# Shaping a nanobody against a trypanosome U5 snRNP protein

The target is a putative spliceosomal U5 snRNP-specific protein from Trypanosoma, possibly a single domain of it.

Target sequence: MTELTRLHSAWDVDRHIVLEGEKLVLIRFSHYGEATEQEEDMAHTLSTRQIDEVLVALAPKVRKYCTIYVVSTLEVPEFNVMYELGHSREPFAVMFFYRNAHIRVDVGTGNNNKINFVVSEDELLSIADAAYRAGRSGKTIAYSEKKFTTAAVRR

The site combines a helical face, hydrophobic at one end and charged at the other, with the target's N-terminal stretch and a nearby loop. The binder is a 119-residue nanobody, numbered sequentially along its chain.

Starting sequence: QVKLQESGGGLVQPGGSLRLSCASSVPFGRNILLGWYRQAPGKQRELVAGINSSGRTYYADSVKGRFTISRDDAKNTVFLQMNSLTTEDTAVYYCNAYDDSPDYVKVYWGQGTQVTVSS

Modelled complex:
Amino acid sequence: MTELTRLHSAWDVDRHIVLEGEKLVLIRFSHYGEATEQEEDMAHTLSTRQIDEVLVALAPKVRKYCTIYVVSTLEVPEFNVMYELGHSREPFAVMFFYRNAHIRVDVGTGNNNKINFVVSEDELLSIADAAYRAGRSGKTIAYSEKKFTTAAVRR
Amino acid sequence: QVKLQESGGGLVQPGGSLRLSCASSVPFGRNILLGWYRQAPGKQRELVAGINSSGRTYYADSVKGRFTISRDDAKNTVFLQMNSLTTEDTAVYYCNAYDDSPDYVKVYWGQGTQVTVSS
Repeated sequence: MTELTRLHSAWDVDRHIVLEGEKLVLIRFSHYGEATEQEEDMAHTLSTRQIDEVLVALAPKVRKYCTIYVVSTLEVPEFNVMYELGHSREPFAVMFFYRNAHIRVDVGTGNNNKINFVVSEDELLSIADAAYRAGRSGKTIAYSEKKFTTAAVRR
Repeated sequence: QVKLQESGGGLVQPGGSLRLSCASSVPFGRNILLGWYRQAPGKQRELVAGINSSGRTYYADSVKGRFTISRDDAKNTVFLQMNSLTTEDTAVYYCNAYDDSPDYVKVYWGQGTQVTVSS
């Protein structure tokens, strides 16, 4: 049984980013996740579900070098301004951290700060591998061999 | 542990219909999003339809108007009615449950049922 651990406070988020000295920390932020009352939010809830399904499948494959957490931007709003999270147009954001540094990943979209569109398990594995290698080399930006068009490009 | 079991797949001619069922070994939770995914050979698995605990539904553009998802919580079952089938609908169809609890996100998959649309 693979599950994604939810963090409940800015303190918990910071603690896991700061104290993890060995592994890449992957955090999925979302404004959507549980059952929603609004119809327009259903598509965004399903997108969060889709990336979480990818993350659940990914977790056992990256266990040795990456740990994965999920965070509600409603429950934990403290990072929303800094990382531009919690917008109604953005279903989720996947971000990477290594030894207390935010690792950006260039995937060809122009937004290196986060992955906010659904990708396959193999695609996310490639991105996480790149982020981990960059962090281990003392860098804060990684370059993905795979290039993408985001849902934001579509709108 | 929740186990999901799909049934109702098979071979059907273009224009035909099938009804898929997915039974759970235990009752679904209150904050559960149910869905059907499909994966054609050589393609990525894609979300086809979803239904939340309040009965709201979502459909991929490729199936909207032809497919209907529904749930029967008393029978712990989710259904996919597929009408006006085309060869592009040929895939393995997977039942999925997404449980967004306060402390964890959990995801459950069925083993899949084959749908083949062919003359």

Every structure and binding effect described here comes from computation, not measurement. Each mutant is compared with the parent sequence, the best design up to that point, and all mutations are in the binder.

## CDR3 and CDR1 against the helix and N-terminus

Y98V replaces a CDR3 tyrosine that rests against target Arg49 and Asp52 and hydrogen-bonds to the latter. It is predicted to weaken binding greatly. No reliable complex emerges, plausibly because valine has neither the ring's reach nor its hydroxyl.

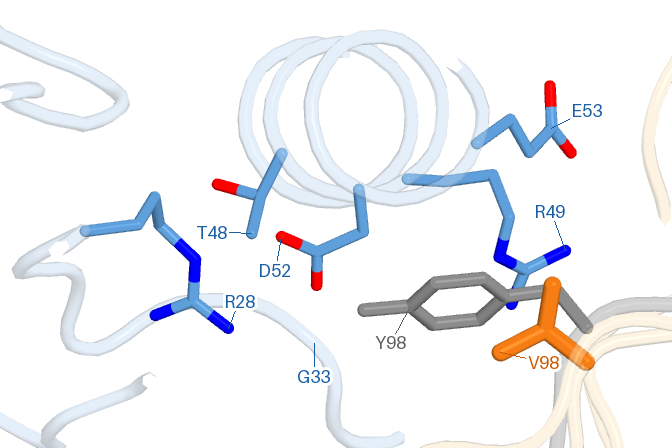
Y98V near target Arg49 and Asp52, with the old side chain gray, the new one orange and target residues blue. Here and below, any dashes link polar atoms that lie close in one sampled model; the text counts only contacts that most of the models share.

V107N alters a CDR3 valine lying against target Glu53 and Val56. The mutant underperforms badly in silico. Its placement is uncertain, but a polar amide probably suits this spot less well than a small hydrophobic group.

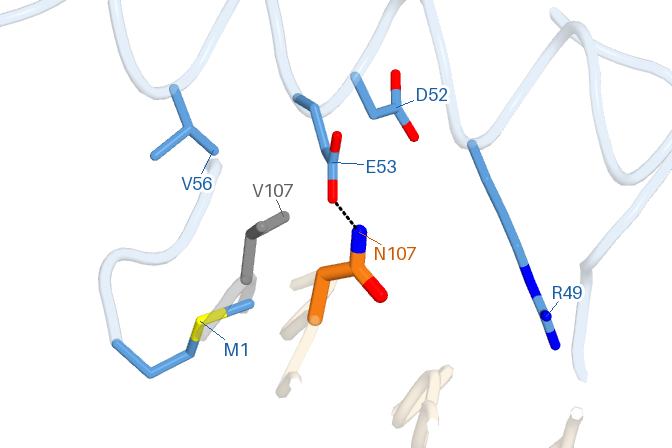
V107N beside target Glu53 and Val56.

Binder Val105, also in CDR3, pairs its backbone with target Leu4 and touches target Asp52. With V105M, the modelled interaction gets much weaker. No dependable pose remains. Methionine may be too long, and it lacks the β-branching that favors an extended backbone.

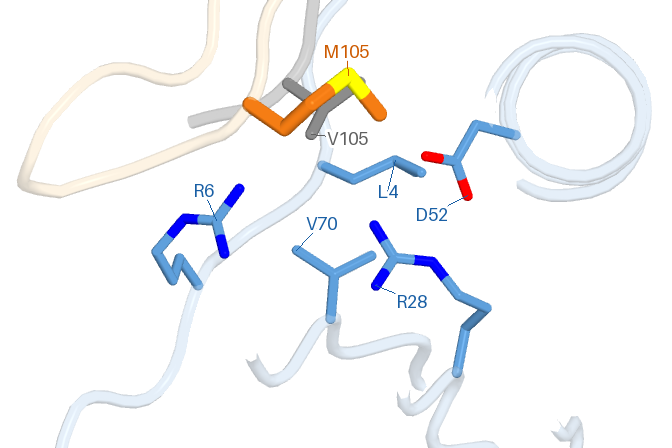
V105M among target Leu4, Arg6 and Asp52.

L33E/Y98W changes a CDR1 leucine touching target Leu46 and Arg49, together with the tyrosine that bonds to target Asp52. The pair is computed to be unfavorable. The binder has no clear placement, and either the added charge or the larger ring could be responsible.

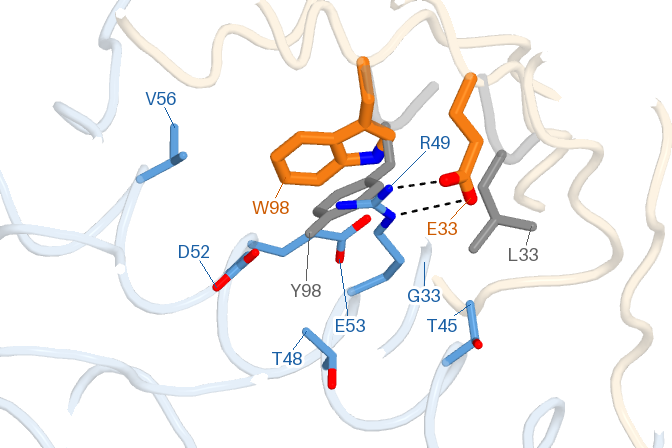
L33E/Y98W near target Thr45, Arg49 and Asp52.

In G35Q/D103Y, the CDR1 glycine only grazes target Arg49, while the CDR3 aspartate pairs backbones with target Arg6 and hydrogen-bonds to target His8. This mutant is expected to reduce affinity. Both mutations add bulk, but without a trustworthy structure neither can be singled out.

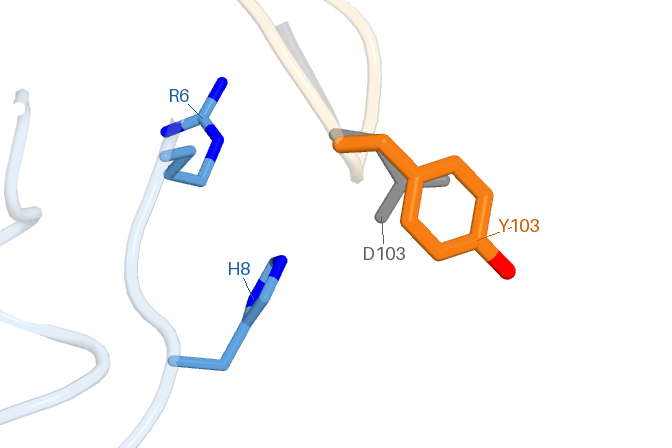
D103Y beside target Arg6 and His8.

K106R exchanges a CDR3 lysine that lies against target Glu3. It is predicted to strengthen binding and enters the parent sequence. The arginine forms a salt bridge with Glu3 and reaches target Met1, while binder Ser101 gains a backbone hydrogen bond to target Arg6. The broad guanidinium group probably engages the carboxylate more readily than lysine does.

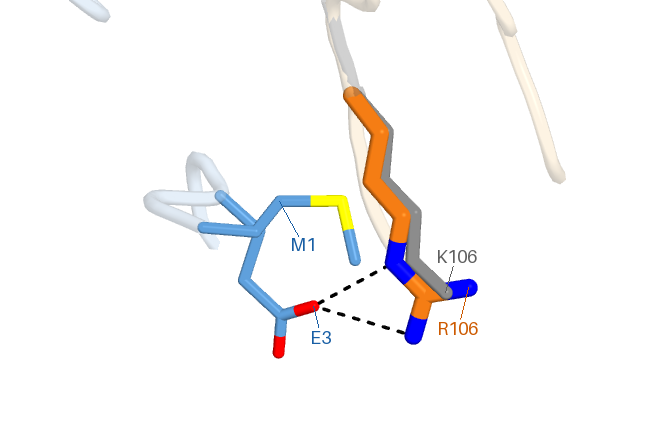
K106R with target Met1 and Glu3.

N31Y/Y98S replaces a CDR1 asparagine touching target Ala35 and the tyrosine spanning target Arg49 and Asp52. The result is computed to be strongly unfavorable, with no credible bound arrangement. Serine's hydroxyl probably falls short of Asp52, although N31Y may also contribute.

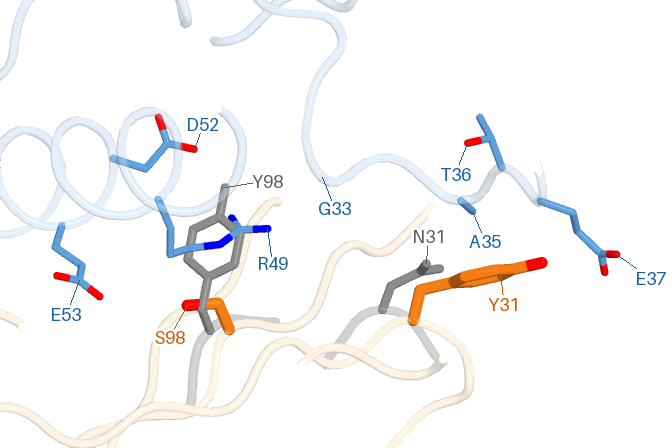
N31Y/Y98S near target Ala35, Arg49 and Asp52.

Y108K changes a CDR3 tyrosine that merely brushes target Met1. The modelled interaction gets far weaker, and the pose becomes unreliable. So light a contact does not explain the loss; the ring may support the nanobody's own loop.

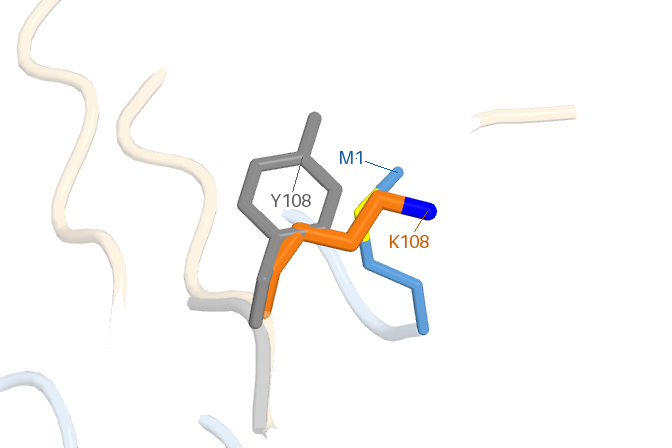
Y108K next to target Met1.

Y104H/V105R alters CDR3 neighbors: the tyrosine touches target Glu3, and the valine contacts target Leu4 and Asp52, pairing backbones with Leu4. The mutant is expected to reduce affinity sharply. No convincing complex forms. As with methionine, a long side chain at binder position 105 may fit poorly, though the histidine's effect cannot be separated.

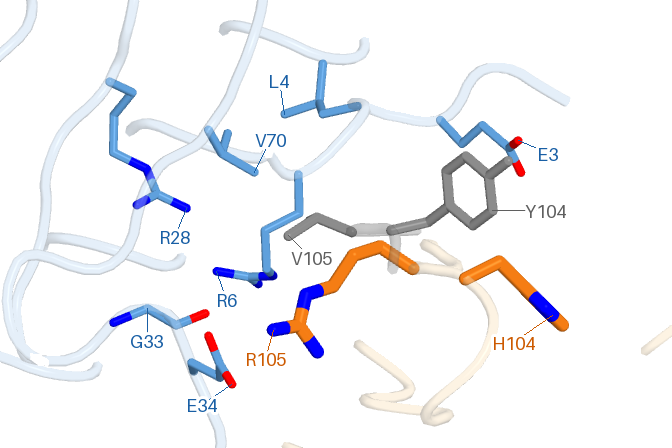
Y104H/V105R laid onto the parent sequence's pose, near target Glu3, Leu4 and Arg6.

## The helical face and the CDR3 turn

Y58K/Y98W replaces the CDR2 tyrosine resting on target Leu46 and the CDR3 tyrosine bonded to target Asp52. It underperforms by a wide margin in silico and yields no reliable pose. Lysine brings charge to a hydrophobic surface and tryptophan removes the hydroxyl, so either could be costly.

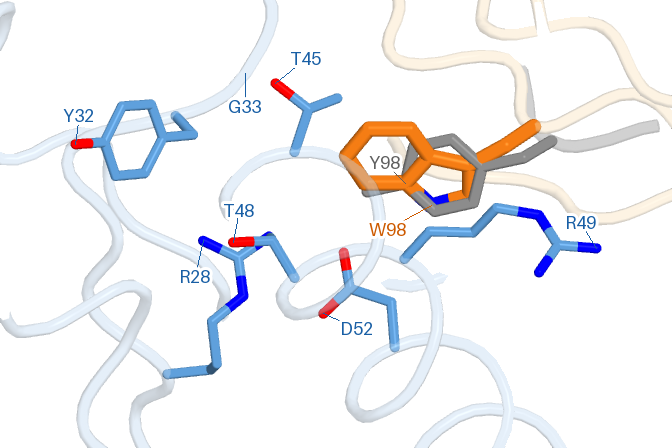
Y98W near target Thr48, Arg49 and Asp52.

L33V/S101G shortens the CDR1 leucine touching target Arg49 and the CDR3 serine whose backbone bonds to target Arg6. This mutant outperforms the parent sequence in silico, and both mutations are kept. Both contacts persist, and binder Arg56 now touches target Glu37 and hydrogen-bonds to its backbone. Smaller residues may let the loops settle better, but the credit cannot be divided.

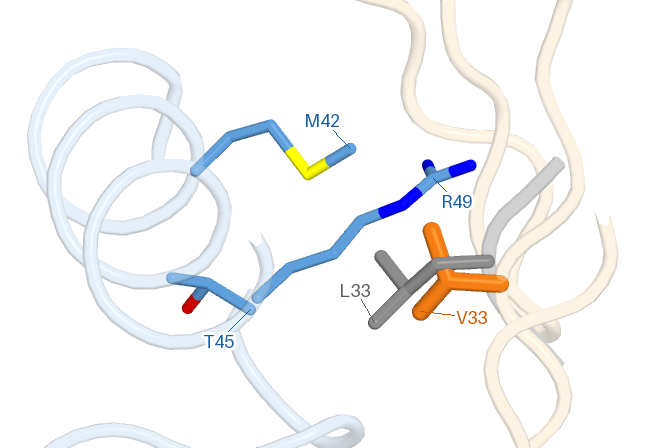
L33V near target Met42, Thr45 and Arg49.

Y58L changes the CDR2 tyrosine, which now lies against target Met42 and Leu46. It is expected to enhance affinity and is carried forward. Leucine keeps both contacts, although binder Asn96 loses its hydrogen bond to target Glu53. A compact aliphatic side chain probably fits this greasy patch better than a phenol.

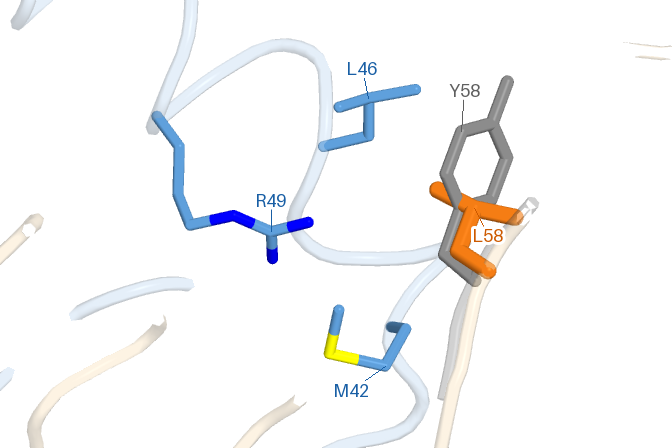
Y58L against target Met42 and Leu46.

Y104A trims the CDR3 tyrosine touching target Glu3 and Thr5. The modelled interaction gets stronger, so the alanine stays. It touches only Glu3, while binder Leu58 gains contact with target Ala43. The ring appears dispensable, and removing it may ease the overall fit.

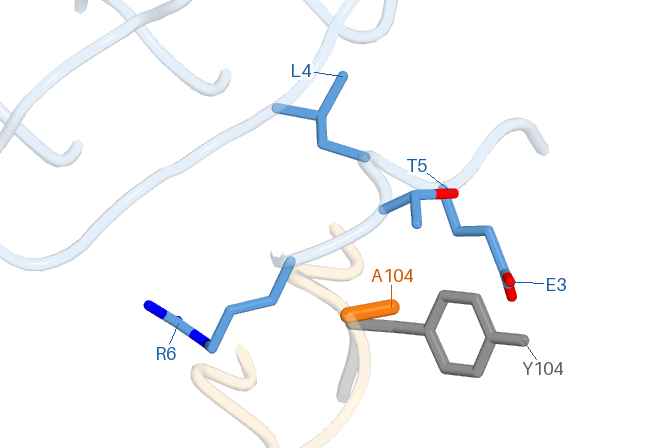
Y104A along target Glu3, Leu4 and Thr5.

## The target's loop and the edge of the helix

Binder Asp100, in CDR3, forms a salt bridge with target Arg6 but sits close to the like-charged target Glu37. D100N is predicted to weaken binding and is not kept. A hydrogen bond replaces the salt bridge. Binder Tyr37 switches from target Glu53 to Arg49, and binder Trp109 bonds to Glu53. Binder Val33 and Val107 lose touch with target Arg49 and Val56, respectively. In this background, the losses apparently outweigh any relief from repulsion.

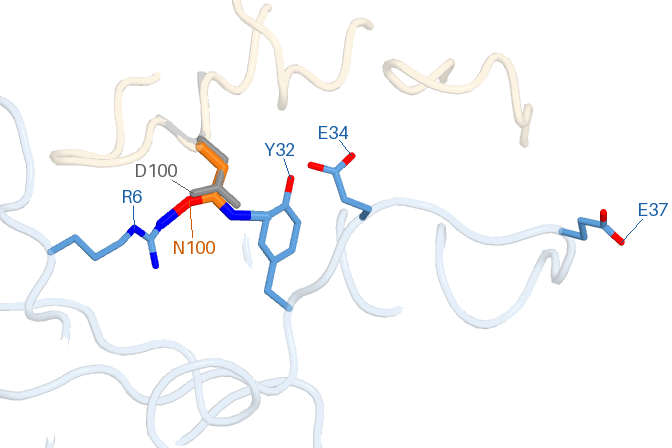
D100N near target Arg6, Glu34 and Glu37.

S54A changes a CDR2 serine that just skims target Gln38. Predicted binding is essentially unchanged, and the parent sequence stands. The alanine grazes target Glu40 instead, consistent with a peripheral position.

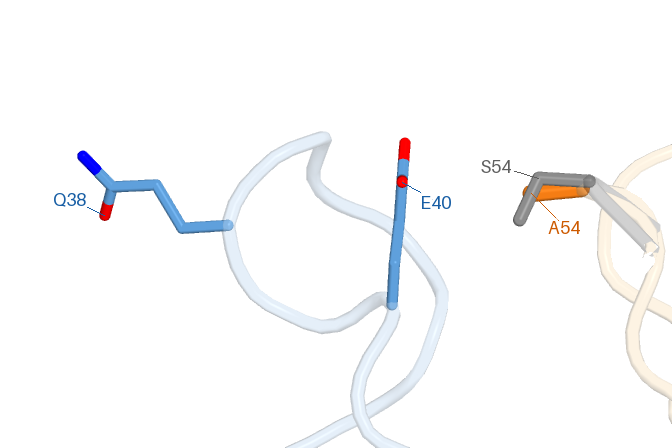
S54A near target Gln38 and Glu40.

G50F places a ring on a CDR2 glycine that scarcely reaches target Met42. The mutation is computed to be highly unfavorable. Phenylalanine contacts target Leu46 and Arg49, and binder Asp100 meets target Gly33, but binder Leu58 loses target Ala43 and binder Trp109 loses its contact with target Glu53. The ring probably acts as a wedge, so new contacts come at the expense of fit.

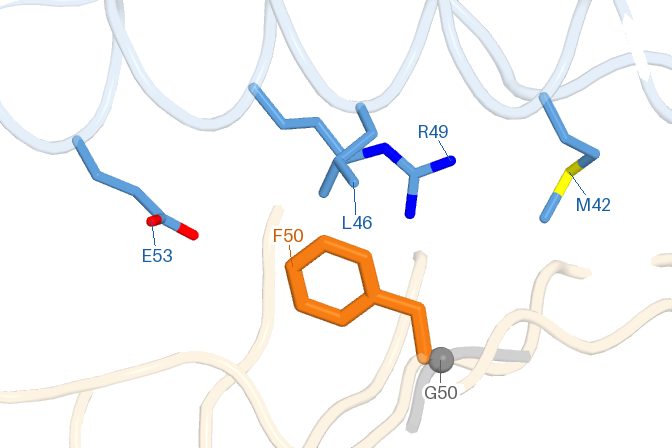
G50F among target Met42, Leu46 and Arg49.

R30S/I32T/S54A/D100N combines two CDR1 mutations with two seen earlier. Binder Arg30 and Ser54 only brush target Gln38, binder Ile32 has no lasting contact, and binder Asp100 bridges to target Arg6. The combination is predicted to strengthen binding, and all four are kept.

The new residues at binder positions 30, 32 and 54 make no persistent target contact. Binder Asn100 hydrogen-bonds to target Arg6 and now also to the backbone of target Gly33. Binder Val33 shifts to target Thr45, binder Tyr37 again moves to target Arg49, and binder Val107 again loses target Val56. Since D100N alone is unfavorable in silico and S54A neutral, the CDR1 mutations may help the loops accommodate the asparagine, though no mutant isolates them.

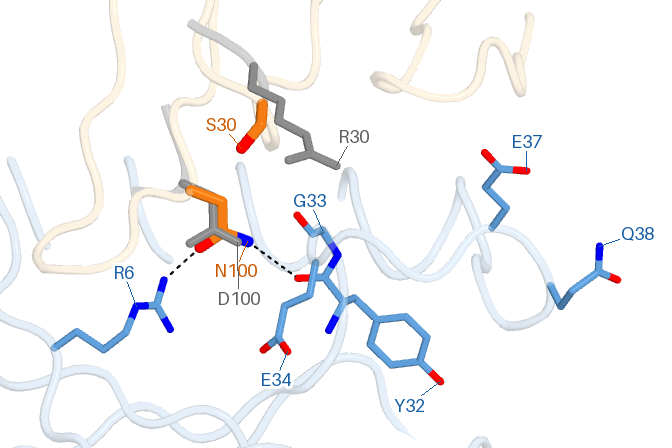
D100N and R30S near target Arg6, Gly33, Glu37 and Gln38.

## What the predictions favor at this site

The best design carries R30S/I32T/L33V/S54A/Y58L/D100N/S101G/Y104A/K106R. It far outperforms the starting sequence in silico, and its interface is modelled with confidence.

Final sequence: QVKLQESGGGLVQPGGSLRLSCASSVPFGSNTVLGWYRQAPGKQRELVAGINSAGRTLYADSVKGRFTISRDDAKNTVFLQMNSLTTEDTAVYYCNAYDNGPDAVRVYWGQGTQVTVSS

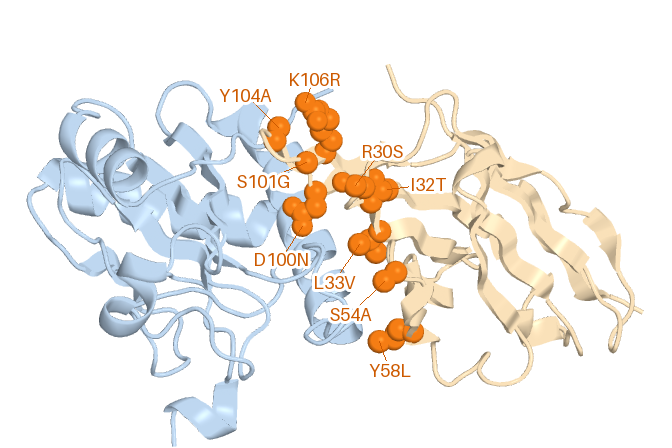
The final complex, with the target pale blue, the binder pale orange and side chains that differ from the start as orange spheres.

Along the target's N-terminus, the predictions favor a CDR3 that pairs its backbone with target Leu4 and Arg6. On the binder, this goes with a compact valine at 105, a small alanine at 104 and an arginine at 106 for target Glu3. Binder Tyr108 is worth preserving despite its modest contact.

On the helix, they favor binder Tyr98 for target Arg49 and Asp52; every mutant replacing it underperforms in silico, though only Y98V tests the position alone. Binder Val107 and the framework residues Tyr37 and Trp109 cover the surface around target Arg49 and Glu53, while binder Leu58 suits the hydrophobic patch of target Met42, Ala43 and Leu46.

The binder changes to avoid are bulk at 50, long side chains at 105, a polar amide at 107 and lysine at 108. Asparagine at 100 is favored only alongside its accompanying mutations, so it should be judged in the context of the surrounding loops.